Review of a minibinder against the thioesterase YigI

The starting design was a 64-residue minibinder whose three helices lay against strands and an adjoining loop of YigI, a bacterial medium/long-chain acyl-CoA thioesterase. All structures and outcomes here were computed predictions, untested by experiment.

Target sequence: MTAFQVQDPDFEARVRKTFAGQPALGTLGITLAKVGPGTLELRMPYDAKFSQQNGFLHGGVVSAGLDTACGLASYTLMPATADILTVEFKINLLAPAKGQTFRFVGRVVKPGRTLVVSEGHAYASDDGREKLIATMSATMMTMLRQS

Starting design: SLAEKVLKADSPETEIPVLRRLRQRFRDALEARRSGAAGGSAYFDDAQYEDLLAFLEARIRELQ

Here is the predicted structure of the unmutated complex.
Amino acid sequence: MTAFQVQDPDFEARVRKTFAGQPALGTLGITLAKVGPGTLELRMPYDAKFSQQNGFLHGGVVSAGLDTACGLASYTLMPATADILTVEFKINLLAPAKGQTFRFVGRVVKPGRTLVVSEGHAYASDDGREKLIATMSATMMTMLRQS
Amino acid sequence: SLAEKVLKADSPETEIPVLRRLRQRFRDALEARRSGAAGGSAYFDDAQYEDLLAFLEARIRELQ
Repeated sequence: MTAFQVQDPDFEARVRKTFAGQPALGTLGITLAKVGPGTLELRMPYDAKFSQQNGFLHGGVVSAGLDTACGLASYTLMPATADILTVEFKINLLAPAKGQTFRFVGRVVKPGRTLVVSEGHAYASDDGREKLIATMSATMMTMLRQS
Repeated sequence: SLAEKVLKADSPETEIPVLRRLRQRFRDALEARRSGAAGGSAYFDDAQYEDLLAFLEARIRELQ
């Protein structure tokens, strides 16, 4: 278990507010399940509106879930005055996104002052069995607002 | 990848080059946008890029 130190004891409230301010997540049906220091879990039900041509959840939707999980995981360790920017990510689509529910888990790997590296893991739950369907490596930039 | 470079950077000597590469990426995007070149940044306006560049410049100065 990696023990990260948060800079803002109110990080969970800030994370939940930032999450709620993204209409796309509501449209996708993504909910915020867990928030912790340097960690974040999102959940999403399957919806055929977001499927690709074979009925699996679209890889771009998986990317949106993982980018959000990685970004907000990074955000938990940032000061209250910080804004976050995703600079770059690489996604590996490992298995068909087949299932009734999905989890997007983000975790900080390197909590830098300027650049944060986070990793993400996406899981599909299909008939009670959970399978890793994608991974992400994401680089976030911490920008401090002027007071 | 940028992530790989960030993960390997564990001192000011190794971090500064990574920040300079990112700064150059943002400089190139702003120049492409100002010149009207195809493939210029669609995500940020000039002021947003200038803020990103100023932030990176300040961070590089702190490490030097």

The binder's first helix covered target V87, V109, L115, V117 and T139. Its second reached target T114, L115 and M141 and formed a salt bridge with E88. Its third lay across target L85 and M141 to M143, ending beside R113.

1. The first candidate changed R to L at binder position 59, where arginine in the third helix lay against target R113, despite their like charges, and hydrogen-bonded to T114. With this mutation in place, the binder was predicted to underperform the starting design, which was kept. No reliable pose emerged, possibly because leucine lacked the reach and polarity to suit this target loop.

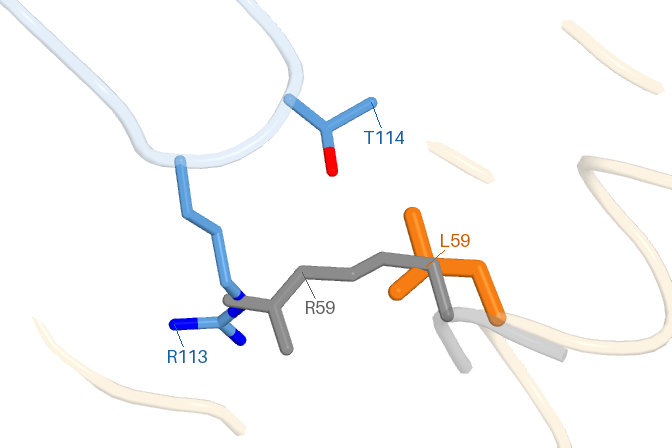
R to L at position 59, with the old side chain gray, the new one orange, and target R113 and T114 blue. Here and below, any dashes link polar atoms that lie close in one sampled model; the discussion ignores those that don't recur across predictions.

2. This candidate changed F to Q at position 55, whose ring rested on target T114, M141, T142 and M143. The sequence containing glutamine was predicted to bind more tightly and became the best design so far. Glutamine touched target M141 and L144 and hydrogen-bonded to the backbone of T142 and L144, suggesting that this stretch of exposed backbone suited a polar partner.

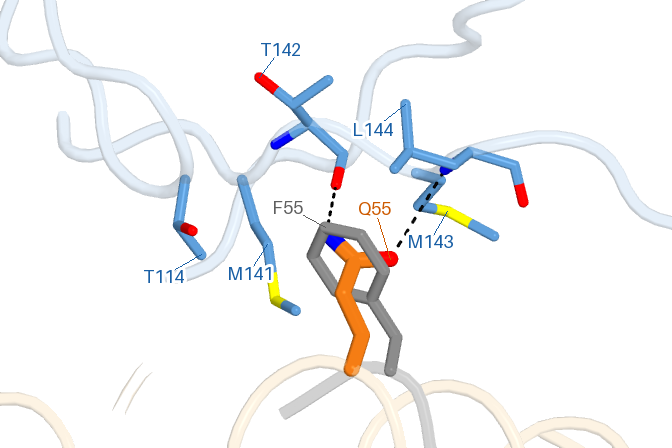
F to Q at position 55, beside target T114 and M141 to L144.

3. The mutations were A to K at position 3, D to G at 10, L to V at 22 and Q to I at 55. On the target, A3 had contacted V117 and T139, D10 had grazed K110, L22 had met L115, and Q55 had bonded to the backbone of T142 and L144. The predicted effect was strongly unfavorable, and the set was dropped. The binder could not be placed reliably. Crowding by lysine or loss of glutamine's hydrogen bonds may have contributed.

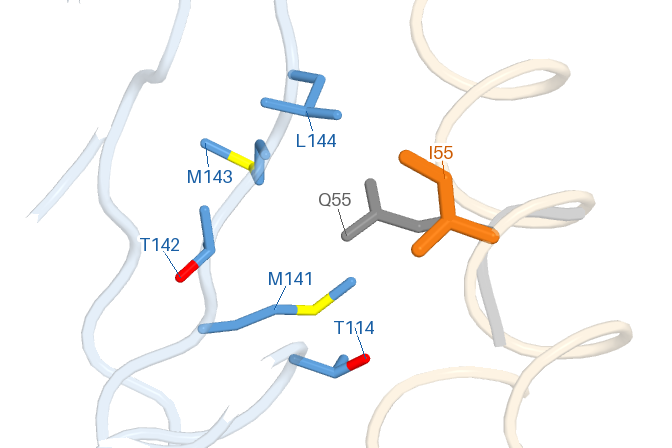
Q to I at position 55, beside target T114 and M141 to L144.

4. This candidate combined D to M at position 10, L to G at 19, L to H at 22 and E to I at 62. Both leucines had rested on target L115, while the aspartate brushed K110 and the glutamate paired with R113. Applied to this binder, the mutations yielded much looser predicted binding and were discarded. The pose was uncertain. Removing the second helix's nonpolar contacts along with a salt bridge was a plausible cause.

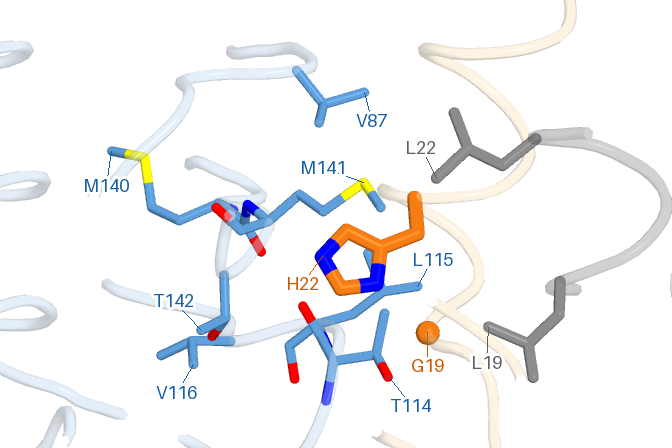
L to H at position 22 and L to G at 19, laid onto the earlier design's pose near target V87, T114, L115 and M141.

5. The mutation was L to F at position 56, a third-helix contact with target M141. The model suggested that it left affinity lower than before, so leucine stayed. The ring still met M141, but binder F26 no longer did, hinting that the extra bulk disturbed the surrounding packing.

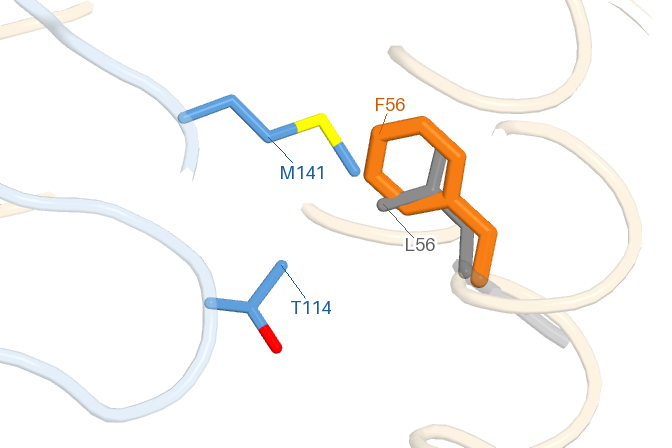
L to F at position 56, beside target T114 and M141.

6. This candidate changed V to W at position 6 in the first helix, which touched target L115 and V117 and bonded through its backbone to K110. With tryptophan in place, the binder was predicted to roughly match the best design so far, and valine was retained. Tryptophan added packing against target K110 and a hydrogen bond to the L115 backbone, while binder L2 left target V87. The gains and losses may have cancelled.

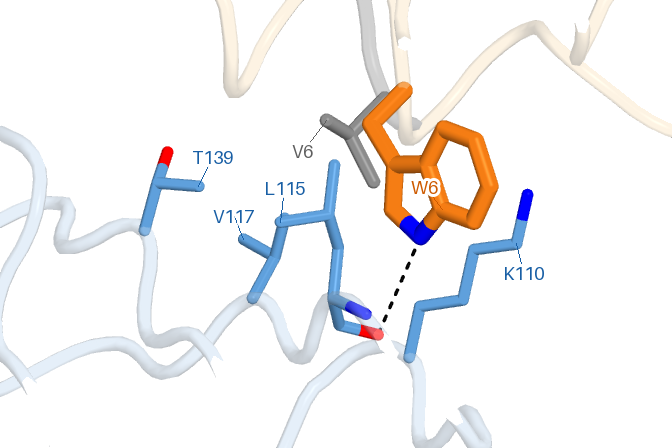
V to W at position 6, beside target K110, L115, V117 and T139.

7. The mutations were Y to R at position 43, a loop residue that grazed target L85, and L to I at 52, which sat on target L85, M141 and M143. The sequence containing both was predicted to bind far more tightly and became the best design so far. Arginine hydrogen-bonded to the backbone of target T86, isoleucine kept leucine's partners, and binder L22 reached target V87. Binder Q55 shifted from target M141 to M143 and lost its bond to T142. An anchored loop, a better-fitting branched side chain, or both could have explained the gain.

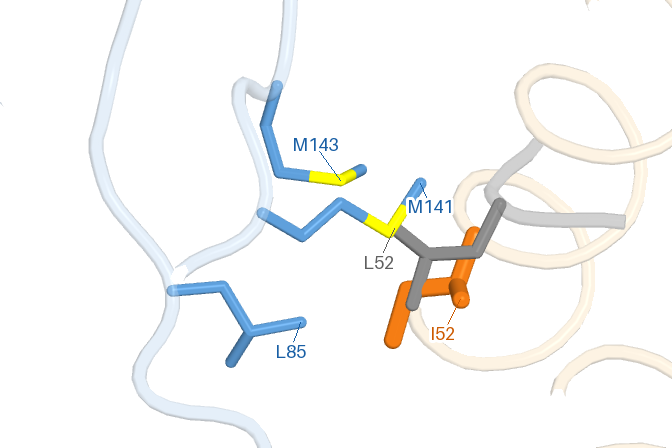
L to I at position 52, beside target L85, M141 and M143.

8. This candidate paired S to N at position 11, which had no lasting target contact, with Q to H at 55, which touched target M143 and bonded to the L144 backbone. The pair was computed to be unfavorable and was not kept. Histidine reproduced glutamine's contacts and asparagine made no stable ones, so the contacts did not explain the decline.

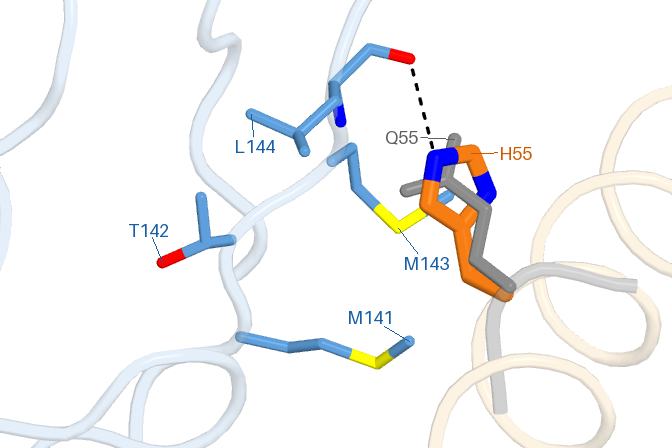
Q to H at position 55, beside target M141 to L144.

9. The mutation was Q to F at position 55, putting the original ring in place of the glutamine that met target M143 and L144. Applied to this binder, it yielded looser predicted binding, and glutamine stayed. The ring spread across target T114 and M141 to L144 but could not bond to the backbone, and binder I52 and R59 lost their packing on target M141 and R113 respectively. Broader coverage apparently did not repay those losses.

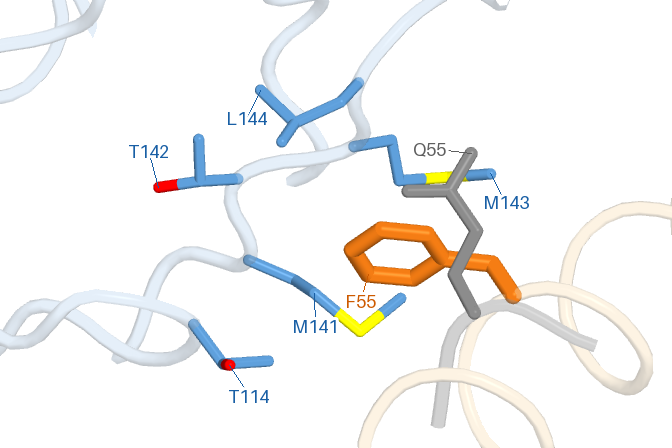
Q to F at position 55, beside target T114 and M141 to L144.

10. Here T to A at position 14, a second-helix residue without a stable target contact, accompanied Q to F at 55, again replacing the partner of target M143 and L144. The model suggested lower affinity than for the best design so far, and neither mutation was kept. Binder E15 gained a salt bridge with target K110, and binder V18 reached target L115. The bond to the L144 backbone was again missing, a likely cost.

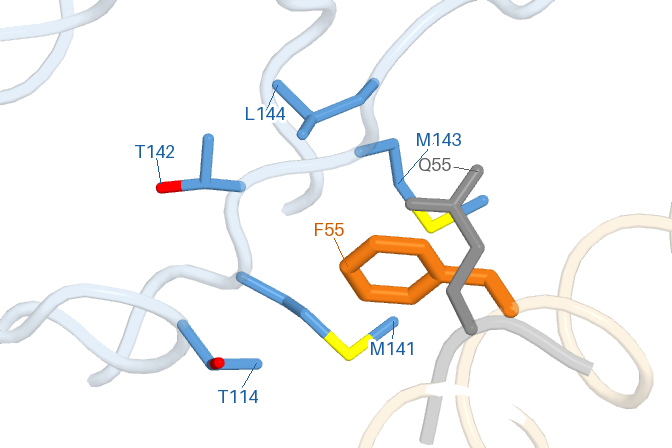
Q to F at position 55, with target T114, M141, T142, M143 and L144.

11. The mutations were L to I at position 7, L to V at 22, S to G at 41 and L to I at 53. Position 7 had touched target V109 and V117, and position 22 target V87 and L115, while the others had no regular partner. With these in place, the binder was predicted to outperform the best design so far and replaced it. I7 and V22 kept their packing, and I7 added a backbone hydrogen bond to target K110. Binder L19 reached target T114 and binder F26 target L85, although binder L2 and A3 lost their backbone bonds. The helices may have settled into a better fit, but no single mutation could be credited.

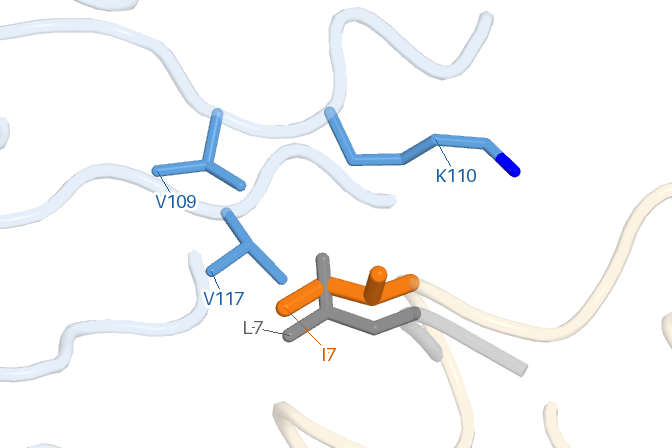
L to I at position 7, beside target V109, K110 and V117.

12. This candidate changed R to K at position 59, where arginine lay against target R113. The sequence containing lysine was predicted to bind more loosely and was set aside. Lysine only brushed target T114. Since the charge was unchanged and leucine had also fared worse, arginine's long side chain and flat tip probably mattered for packing against R113.

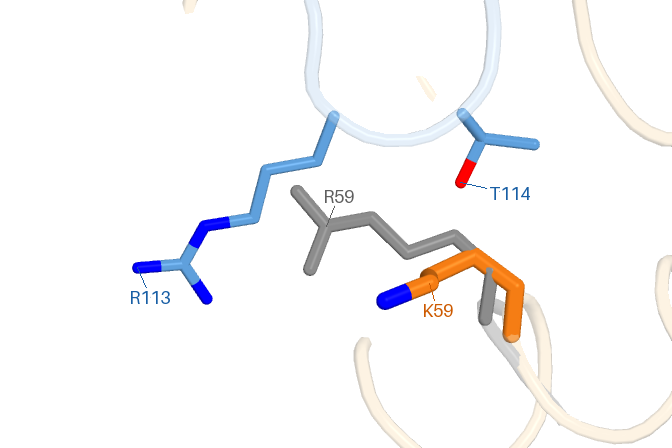
R to K at position 59, beside target R113 and T114.

13. The mutations were R to Y at position 43, which bonded to the target T86 backbone, and I to L at 52, which rested on target L85, M141 and M143. This reversal was predicted to be strongly unfavorable and was not adopted. Tyrosine merely grazed L85, leucine kept the same partners, and binder V22 and Q55 lost target V87 and M143 respectively. The result mirrored candidate 7 and was consistent with a role for the T86 bond, though the mutations were again not separated.

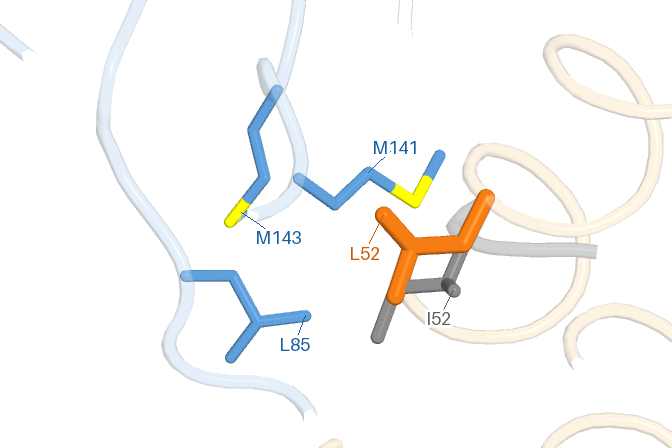
I to L at position 52, beside target L85, M141 and M143.

14. This candidate changed F to L at position 26, which covered target L85 and V87, and E to P at 62, the salt-bridge partner of target R113. Applied together, they yielded a far looser binder in the prediction and were dropped. Neither new residue held a target contact, and binder R59 left R113. Leucine probably fell short of the strand, while proline removed the charge pairing and may have distorted the helix end.

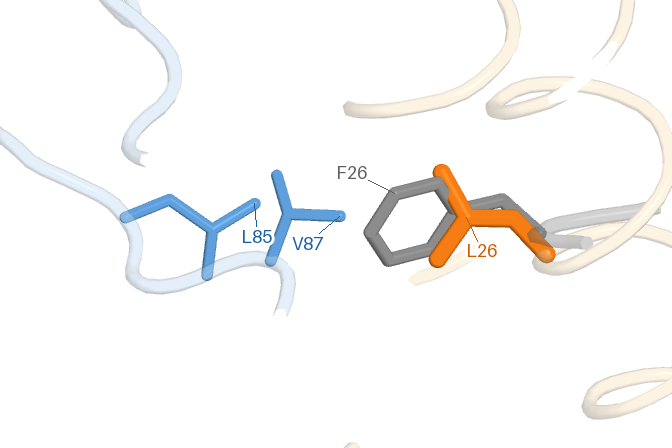
F to L at position 26, beside target L85 and V87.

15. The mutations were I to D at position 7, which sat on target V109 and V117, and D to M at 51, which skimmed target M143. The model suggested that they left affinity lower than before, so neither was carried forward. Methionine settled against M143, while aspartate kept only the backbone bond to target K110. Placing a charge beside the target's valines likely cost more than methionine added.

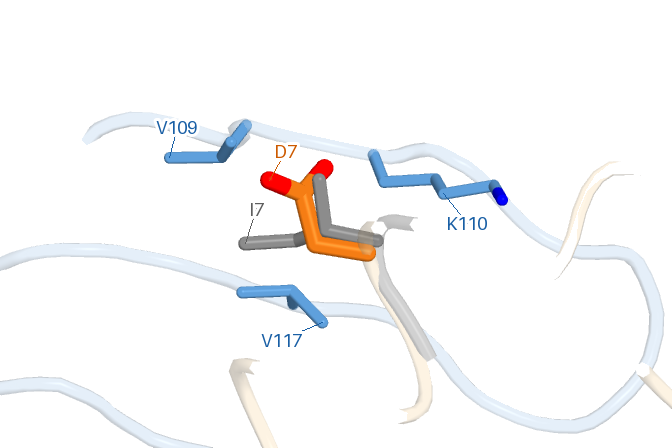
I to D at position 7, beside target V109, K110 and V117.

16. This candidate combined A to W at position 9, F to Y at 44, L to N at 56 and E to D at 62, whose target partners had been K110, L85, M141 and R113 respectively. With these in place, the binder was predicted to fall far below the best design so far, which stood. No trustworthy pose was obtained. Polar groups at nonpolar contacts, a bulkier loop and a shorter acid were all possible causes.

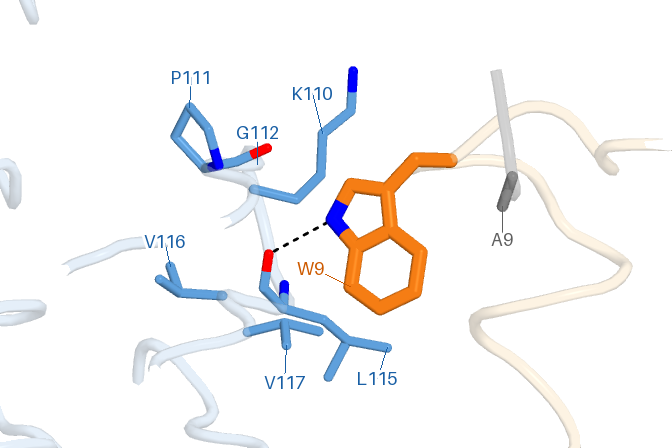
A to W at position 9, near target K110 to G112 and L115 to V117.

17. The mutation was A to S at position 9, a loop residue whose backbone hydrogen-bonded to target K110. The sequence containing serine was predicted to bind about as tightly, and alanine was retained. The bond persisted, presumably because either small side chain allowed the same backbone position.

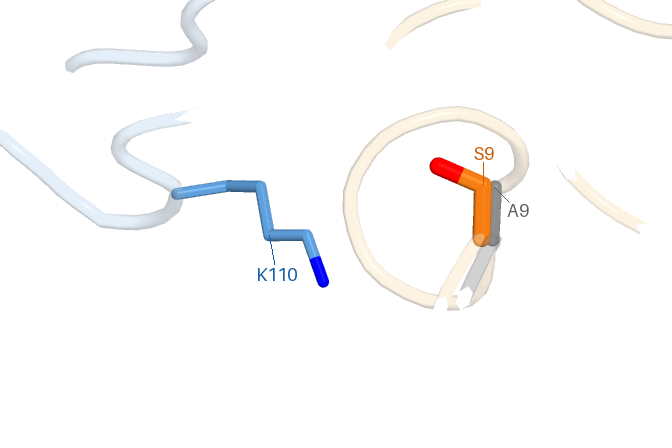
A to S at position 9, beside target K110.

The best design overall was candidate 11, which also carried the mutations of candidates 2 and 7. It had a confidently modelled interface and was predicted to bind far better than the starting design.

Final design: SLAEKVIKADSPETEIPVLRRVRQRFRDALEARRSGAAGGGARFDDAQYEDIIAQLEARIRELQ

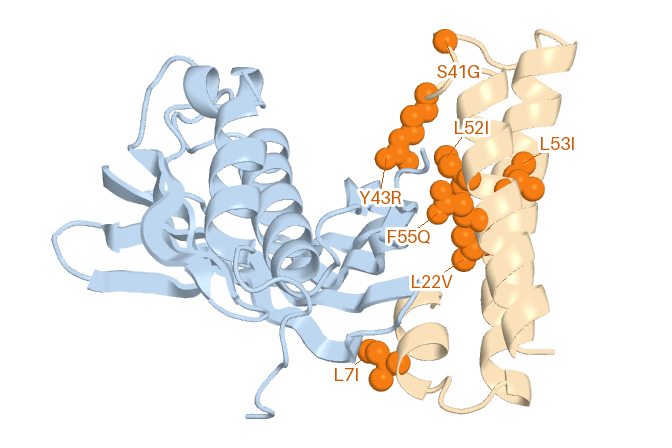
The final complex, with the target pale blue, the binder pale orange, and side chains that differ from the start as orange spheres.

The predictions favored a nonpolar binder face over the target's strands. Binder A3, V6 and I7 covered the patch around target V117, binder L19 and V22 met target L115, and binder F26, F44, I52 and L56 covered the region of target L85, M141 and M143. Extra bulk brought nothing at position 6 and was unfavorable at 56.

Around that face, the predictions favored polar side chains able to reach target backbone: glutamine at 55 for L144, and arginine at 43 for T86, the latter tested only together with isoleucine at 52. They also favored arginine at 59 against target R113, and the best design kept salt bridges from binder R25 to target E88 and from binder E62 to target R113. The choices to avoid were phenylalanine at 55 or 56 and leucine or lysine at 59. On the weaker evidence of combined mutations, the predictions also disfavored charged residues at 3 or 7, loss of nonpolar packing at 19, 26 or 56, and replacement of the glutamate at 62.